The target is a thymidylate kinase-like domain-containing protein from Bacteria candidate phyla.

Target sequence: MGYKRIEIDGNDGTGKTTRVKFLKKMYPGYEILDRGLLSQWVMEDFRFNGGYQIDQLMGFREDTLYITLYTTVEKSQERIVKRGDSLDEEYHNKEDLRKYNARFAFLAQHERVNFIKSDDFVESMEQICSLIDSD

Starting minibinder: MSEEDEIFENDMISFAISRISKRLGKPYEVKESWSQEEKLKYLKENFGELFEDVKNDEELVEILLKINEPGGEEFLNKLIKKIKKKQ

Backbone model:
């Protein structure tokens, strides 16, 4: 019934690393991962180029809370630039961000996925903490 | 302190203020774009009674960070109880 693991997934620039750092301090008894199952599935082009169906998504663990962060391409790029990275690189450009945004949104239709808008730090963190505390 | 550590600390301060606001039933009105100094000023103006014995901003930040750690809710409860006893 209780979670032992928390996986924070999401596209580049959604604020995963900061929230993982925060959660490790607040919930030191949990295994907290920056990227997990959903990021793994998103990266495999064959799943999406061939008309992948949501019922083929497997590998969910009962002891794991699955959170996917999302935001706009524009906000992701703002964060990427603020951290000192180039928008010309793989995964940082608009085409890649749009592609992976769509893939994460598709996977978020699965009932096990908690899809959380990461535009505001405090609002998103309160939603994450509420999910953990309600367990 | 690195710029990354300062940004993280500023976010930690925001979250601590949010927890205080929720506990006291008051609105959370901090803006994400605010500097650490602006957030601490807001805290003093709206929740200053909790921090009357705090000597400086460094000590205030330490208290806010403690609120976000394990046991922080109990710590906040004790702080509130101390103010009620003084009144």
């Amino acid at each position: 019934m209780g979670y032992k693991r928390i996986e924070i997934d999401g596209n580049d620039g959604t604020g995963k690393t900061t929230r993982v750092k925060f959660l490790k301090k607040m919930y030191p008894g949990y295994e907290i991962l920056d990227r997990g199952l959903l990021s793994q599935w998103v990266m495999e082009d064959f799943r999406f180029n061939g008309g992948y169906q949501i019922d083929q998504l497997m590998g969910f663990r009962e002891d794991t809370l699955y959170i996917t962060l999302y935001t706009t391409v524009e906000k992701s790029q703002e964060r990427i630039v603020k951290r000192g990275d180039s928008l010309d690189e793989e995964y940082h450009n608009k085409e890649d961000l749009r592609k992976y945004n769509a893939r994460f949104a598709f996977l978020a239709q699965h009932e096990r996925v908690n899809f959380i808008k990461s535009d505001d730090f405090v609002e998103s963190m309160e939603q994450i903490c509420s999910l953990i505390d309600s367990d | 302190m690195s710029e990354e550590d300062e940004i993280f600390e500023n976010d930690m301060i925001s979250f601590a203020i949010s927890r205080i606001s929720k506990r006291l039933g008051k609105p959370y009105e901090v803006k994400e774009s605010w500097s650490q100094e602006e957030k601490l000023k807001y805290l003093k103006e709206n929740f200053g009674e909790l921090f009357e014995d705090v000597k400086n901003d460094e000590e205030l930040v330490e208290i806010l960070l403690k609120i976000n750690e394990p046991g922080g809710e109990e710590f906040l409860n004790k702080l509130i109880k101390k103010i009620k006893k003084k009144q």

All structures and binding outcomes here are computed predictions, not measurements.

What happens when the binder takes F8Y/E32K?

Result: The candidate comes out far behind in the prediction, with no reliable placement on the target. The binder's Phe8, in helix 1, lies against target Lys21, Phe22 and Lys25, while its loop residue Glu32 hydrogen-bonds to the backbone of target Phe121, near Asp120. Either the added hydroxyl or the charge reversal could be responsible.

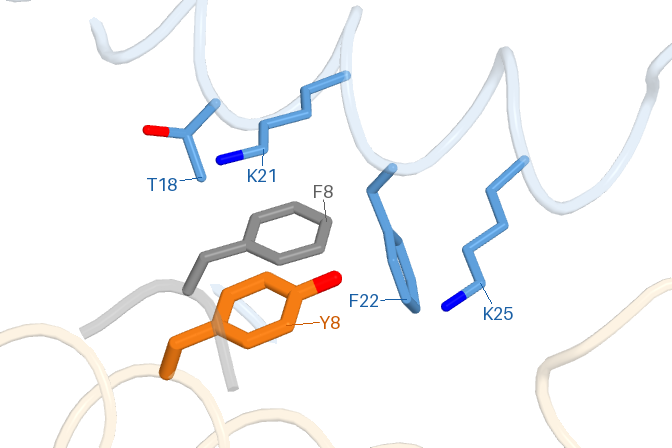
F8Y beside target Thr18, Lys21, Phe22 and Lys25, with the old side chain gray, the new one orange and target residues blue. These views use one predicted model apiece and draw its polar contacts as dashes; a bond that most other predictions lack is treated as absent in the text.

How does F8W fare on the starting design?

Result: Predicted affinity is much lower, and the binding position becomes uncertain. Tryptophan is still aromatic, but its double ring may not fit where Phe8 sits between the target's Phe22 and lysines.

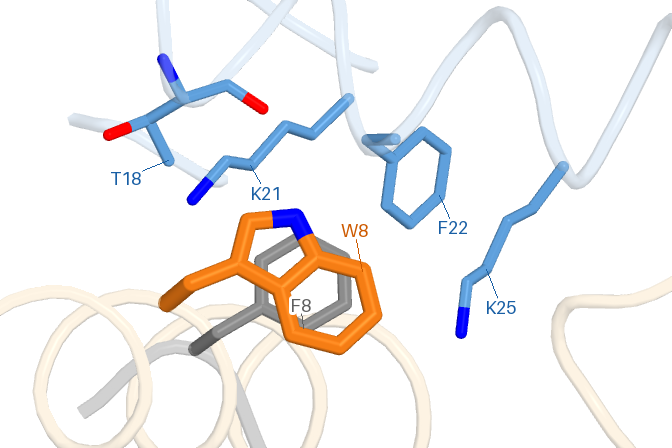
F8W with target Thr18, Lys21, Phe22 and Lys25.

What about F15V, further along helix 1?

Result: It ranks far lower, without a dependable pose. Binder Phe15 touches target Phe22, Met26, Met125, Glu126 and Cys129. Short, branched valine probably cannot reach across this largely nonpolar patch.

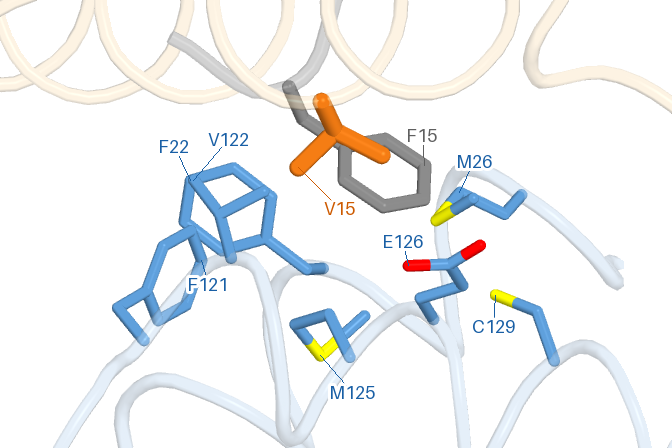
F15V among target residues including Phe22, Met26 and Met125.

What does R19N/E32I do?

Result: The predicted effect is negative, and no clear arrangement emerges. Binder Arg19, in helix 1, only grazes target Met26. Isoleucine at 32 removes a negative charge near target Asp120, but any benefit is outweighed, and the two changes cannot be separated.

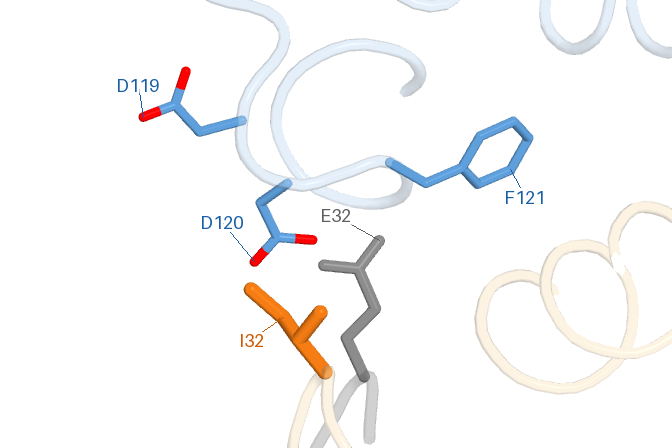
E32I near target Asp119, Asp120 and Phe121.

How does D11V/M12Q, in helix 1, compare?

Result: This candidate is expected to be a weaker binder, and its placement is unsettled. Binder Asp11 rests on target Phe121, and Met12 on target Phe22 and Lys25. One position becomes less polar and the other more so, leaving the cause open.

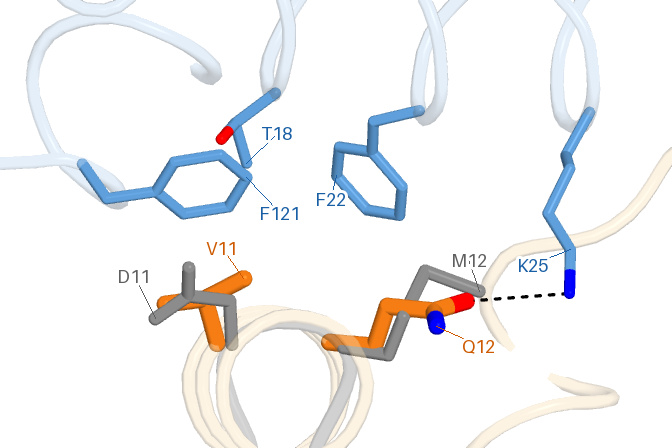
D11V/M12Q with target Thr18, Phe22, Lys25 and Phe121.

Where does F8Y/F15L land?

Result: It falls far behind in the prediction, with no trustworthy pose. Both of the binder's rings against target Phe22 are altered at once. F8Y has now appeared in two losing pairs, which casts suspicion on it without isolating it.

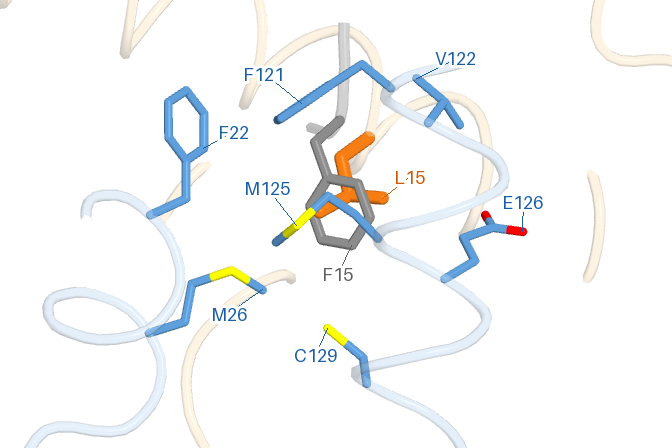
F15L among target residues including Phe22, Met26 and Met125.

What follows from M12E/F15M?

Result: Predicted affinity is much higher, and this becomes the working design. Binder Glu12 keeps the contact with target Phe22 and forms a salt bridge with Lys25. Met15 retains target Phe22, Met125 and Glu126, trading Met26 and Cys129 for Val122, while binder Arg19 settles against Met26. The charge pair and methionine's flexible reach may both help, but neither is tested alone.

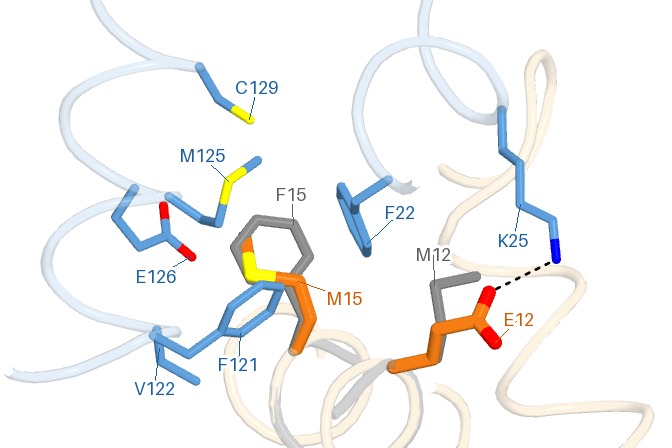
M12E/F15M with target residues including Phe22, Lys25, Val122 and Met125.

With those changes kept, what does M15N/K22H do?

Result: The candidate ranks far lower and cannot be placed with confidence. Short, polar asparagine seems a poor match for the nonpolar surface under Met15. Binder Lys22, in helix 1, has no lasting target contact here, though its replacement may matter too.

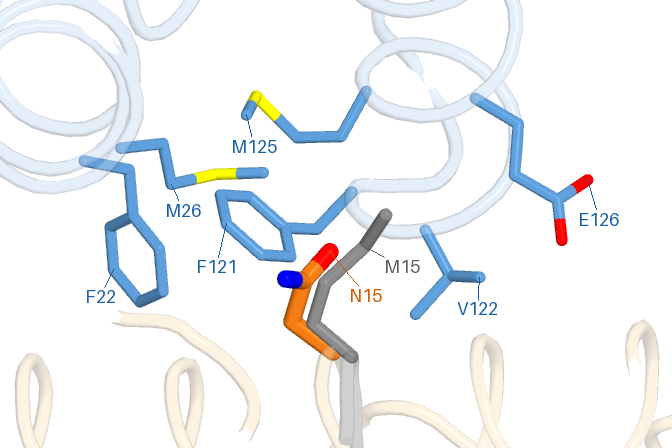
M15N among target residues including Phe22, Val122 and Met125.

How does the working design respond to F8D?

Result: The predicted effect is strongly negative, leaving no well-defined pose. Binder Phe8 covers target Thr18, Lys21, Phe22 and Lys25. Aspartate might pair with the lysines, but the site apparently depends more on a ring against Phe22 and their hydrocarbon stems.

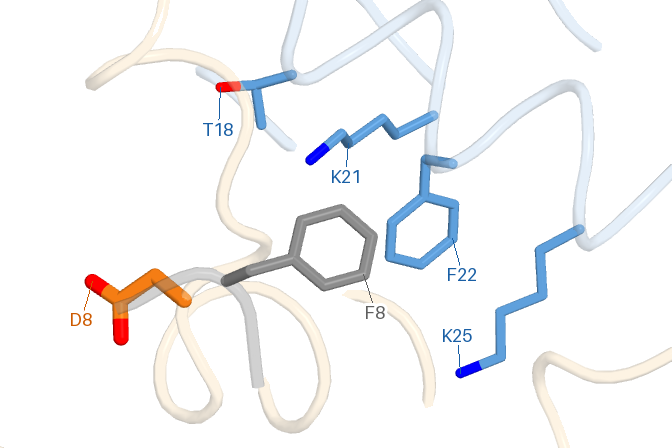
F8D with target Thr18, Lys21, Phe22 and Lys25.

What about K22L by itself?

Result: It is expected to be a much weaker binder. Neither lysine nor leucine at binder position 22 touches the target consistently, so contacts do not explain this. Losing a positive charge near target Glu126 is one possibility.

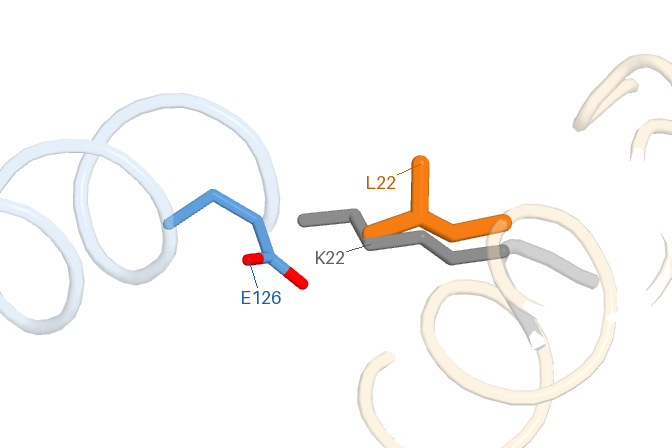
K22L near target Glu126.

What comes of E4P/R19D?

Result: This pair comes out far behind in the prediction, with its position in doubt. Binder Glu4 has no regular target contact, but proline could disturb the start of helix 1. Aspartate at 19 replaces the long side chain lying on target Met26 and reverses its charge. Either could hurt.

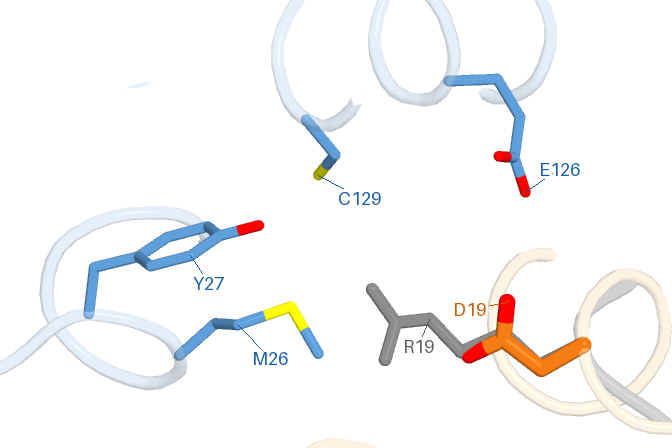
R19D, overlaid on the earlier design's pose, with target Met26, Tyr27, Glu126 and Cys129.

How does P70I fare in a binder loop?

Result: Predicted affinity is much lower, and no reliable complex emerges. Binder Pro70 sits against target Pro28. Isoleucine is also nonpolar, but its branched bulk may crowd this spot or reshape the loop.

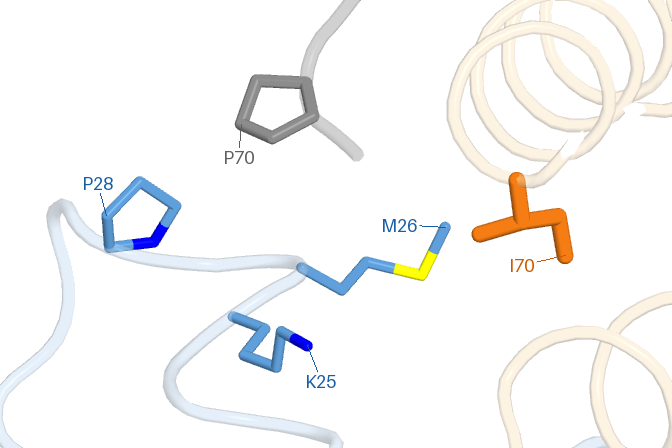
P70I, overlaid on the earlier design's pose, with target Lys25, Met26 and Pro28.

What does D11L do?

Result: It ranks higher and joins the working design. Binder Leu11 touches target Phe121 just as Asp11 did, so the gain probably comes from setting a hydrocarbon against the ring in place of a charge. Valine here was tried only alongside M12Q, so that loss says little about nonpolar residues in general.

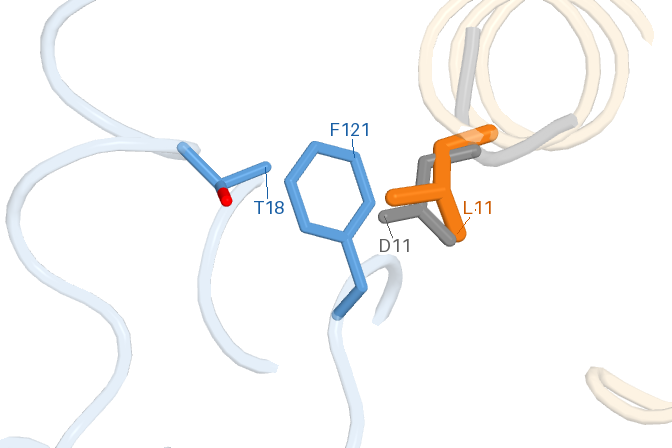
D11L with target Thr18 and Phe121.

What is the effect of shortening a side chain with E32D?

Result: The predicted effect is negative. Binder Asp32 remains near the like-charged target Asp120 and makes a hydrogen bond to the Phe121 backbone, which Glu32 lacks in the current working design. The contacts alone do not account for the decline.

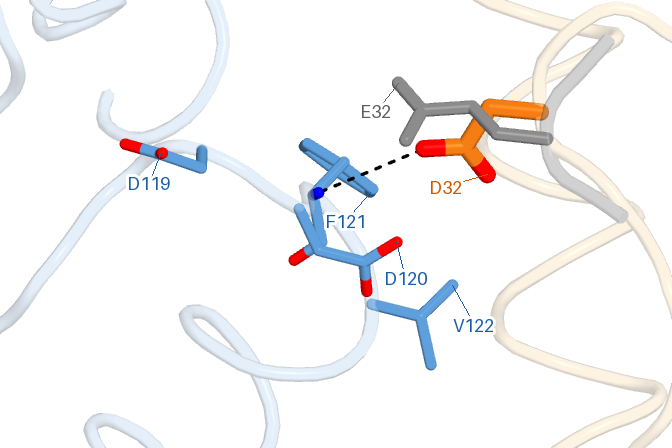
E32D with target Asp119, Asp120, Phe121 and Val122.

And E32H, at the same position?

Result: The candidate ranks far lower, without a convincing pose. Histidine removes the like charge beside target Asp120, yet all four replacements for binder Glu32 have lost, alone or paired. Glutamate's length and charge together may suit this spot.

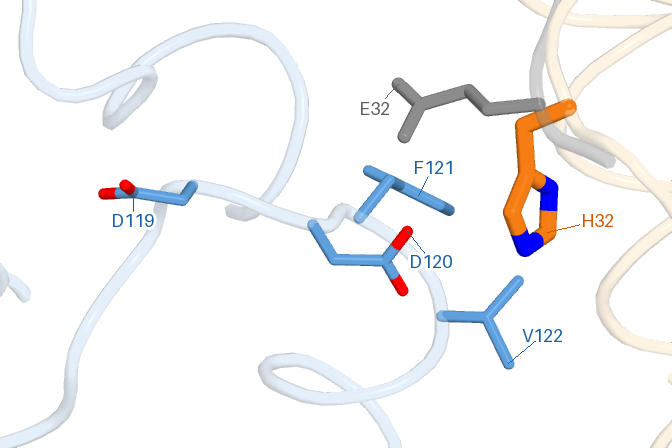
E32H, overlaid on the earlier design's pose, with target Asp119, Asp120, Phe121 and Val122.

How does F8V/M15V compare?

Result: Predicted affinity is much lower, and the placement is uncertain. Binder Phe8 and Met15 both meet target Phe22, with Met15 also reaching Phe121, Val122 and Met125. Two valines probably leave gaps, and valine also favors helices less than either original residue.

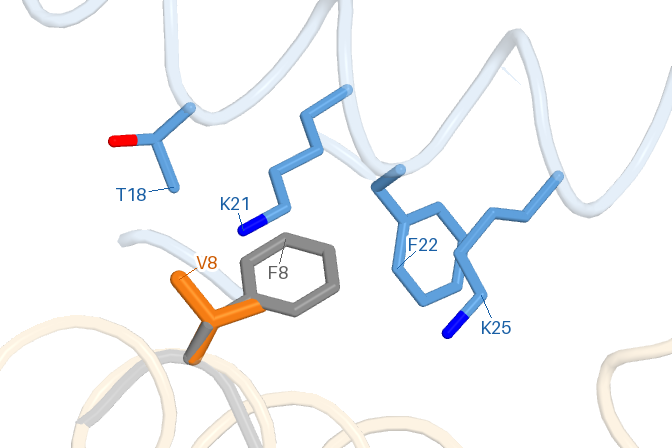
F8V, overlaid on the earlier design's pose, with target Thr18, Lys21, Phe22 and Lys25.

What happens with I7E/P70A?

Result: It comes out ahead in the prediction, and both changes are kept. In helix 1, binder Glu7 just brushes target Lys82, where Ile7 had no persistent contact. Binder Ala70 gives up proline's contact with target Met26, keeps Pro28, and gains a backbone-to-backbone hydrogen bond with Lys25. Unlike proline, alanine has a backbone NH to donate, and it avoids isoleucine's bulk. That may explain the gain, though I7E could share the credit.

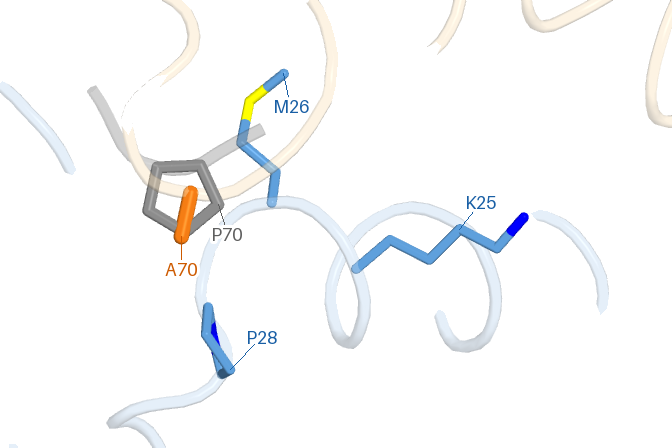
P70A with target Lys25, Met26 and Pro28.

The best design overall carries I7E/D11L/M12E/F15M/P70A. It ranks far above the start, and its interface is predicted with confidence.

Final sequence: MSEEDEEFENLEISMAISRISKRLGKPYEVKESWSQEEKLKYLKENFGELFEDVKNDEELVEILLKINEAGGEEFLNKLIKKIKKKQ

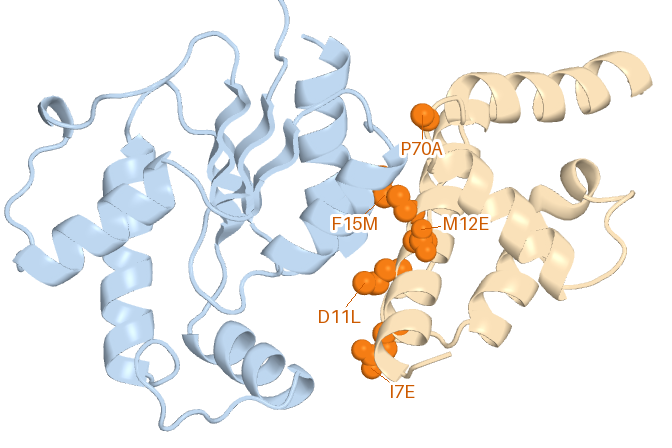
The final complex, with the target pale blue, the binder pale orange and side chains that differ from the start as orange spheres.

For this target, the predictions favor a helix that covers its Phe22 and the nearby Phe121, Val122 and Met125. On the binder, that means phenylalanine at 8, nonpolar leucine at 11 and a long nonpolar side chain at 15, where methionine does best when paired with Glu12. Binder Arg19 and Asn68 add contacts with target Met26, and Tyr28 with Val122.

Around that core, the favored design matches charges: binder Asp5 with target Lys21, Glu12 with target Lys25, and binder Lys22, now in a salt bridge, with target Glu126, which also hydrogen-bonds to binder Ser18. In the binder's loops, the predictions favor glutamate at 32, despite the neighboring target Asp120, and a small residue with a free backbone NH at 70, tested together with Glu7.

They disfavor tryptophan or aspartate at binder position 8, valine at 15, leucine at 22, aspartate or histidine at 32, and isoleucine at 70. Tyrosine or valine at 8, leucine or asparagine at 15, replacements for Arg19, and proline at 4 lose only in combination, so the case against each is less certain.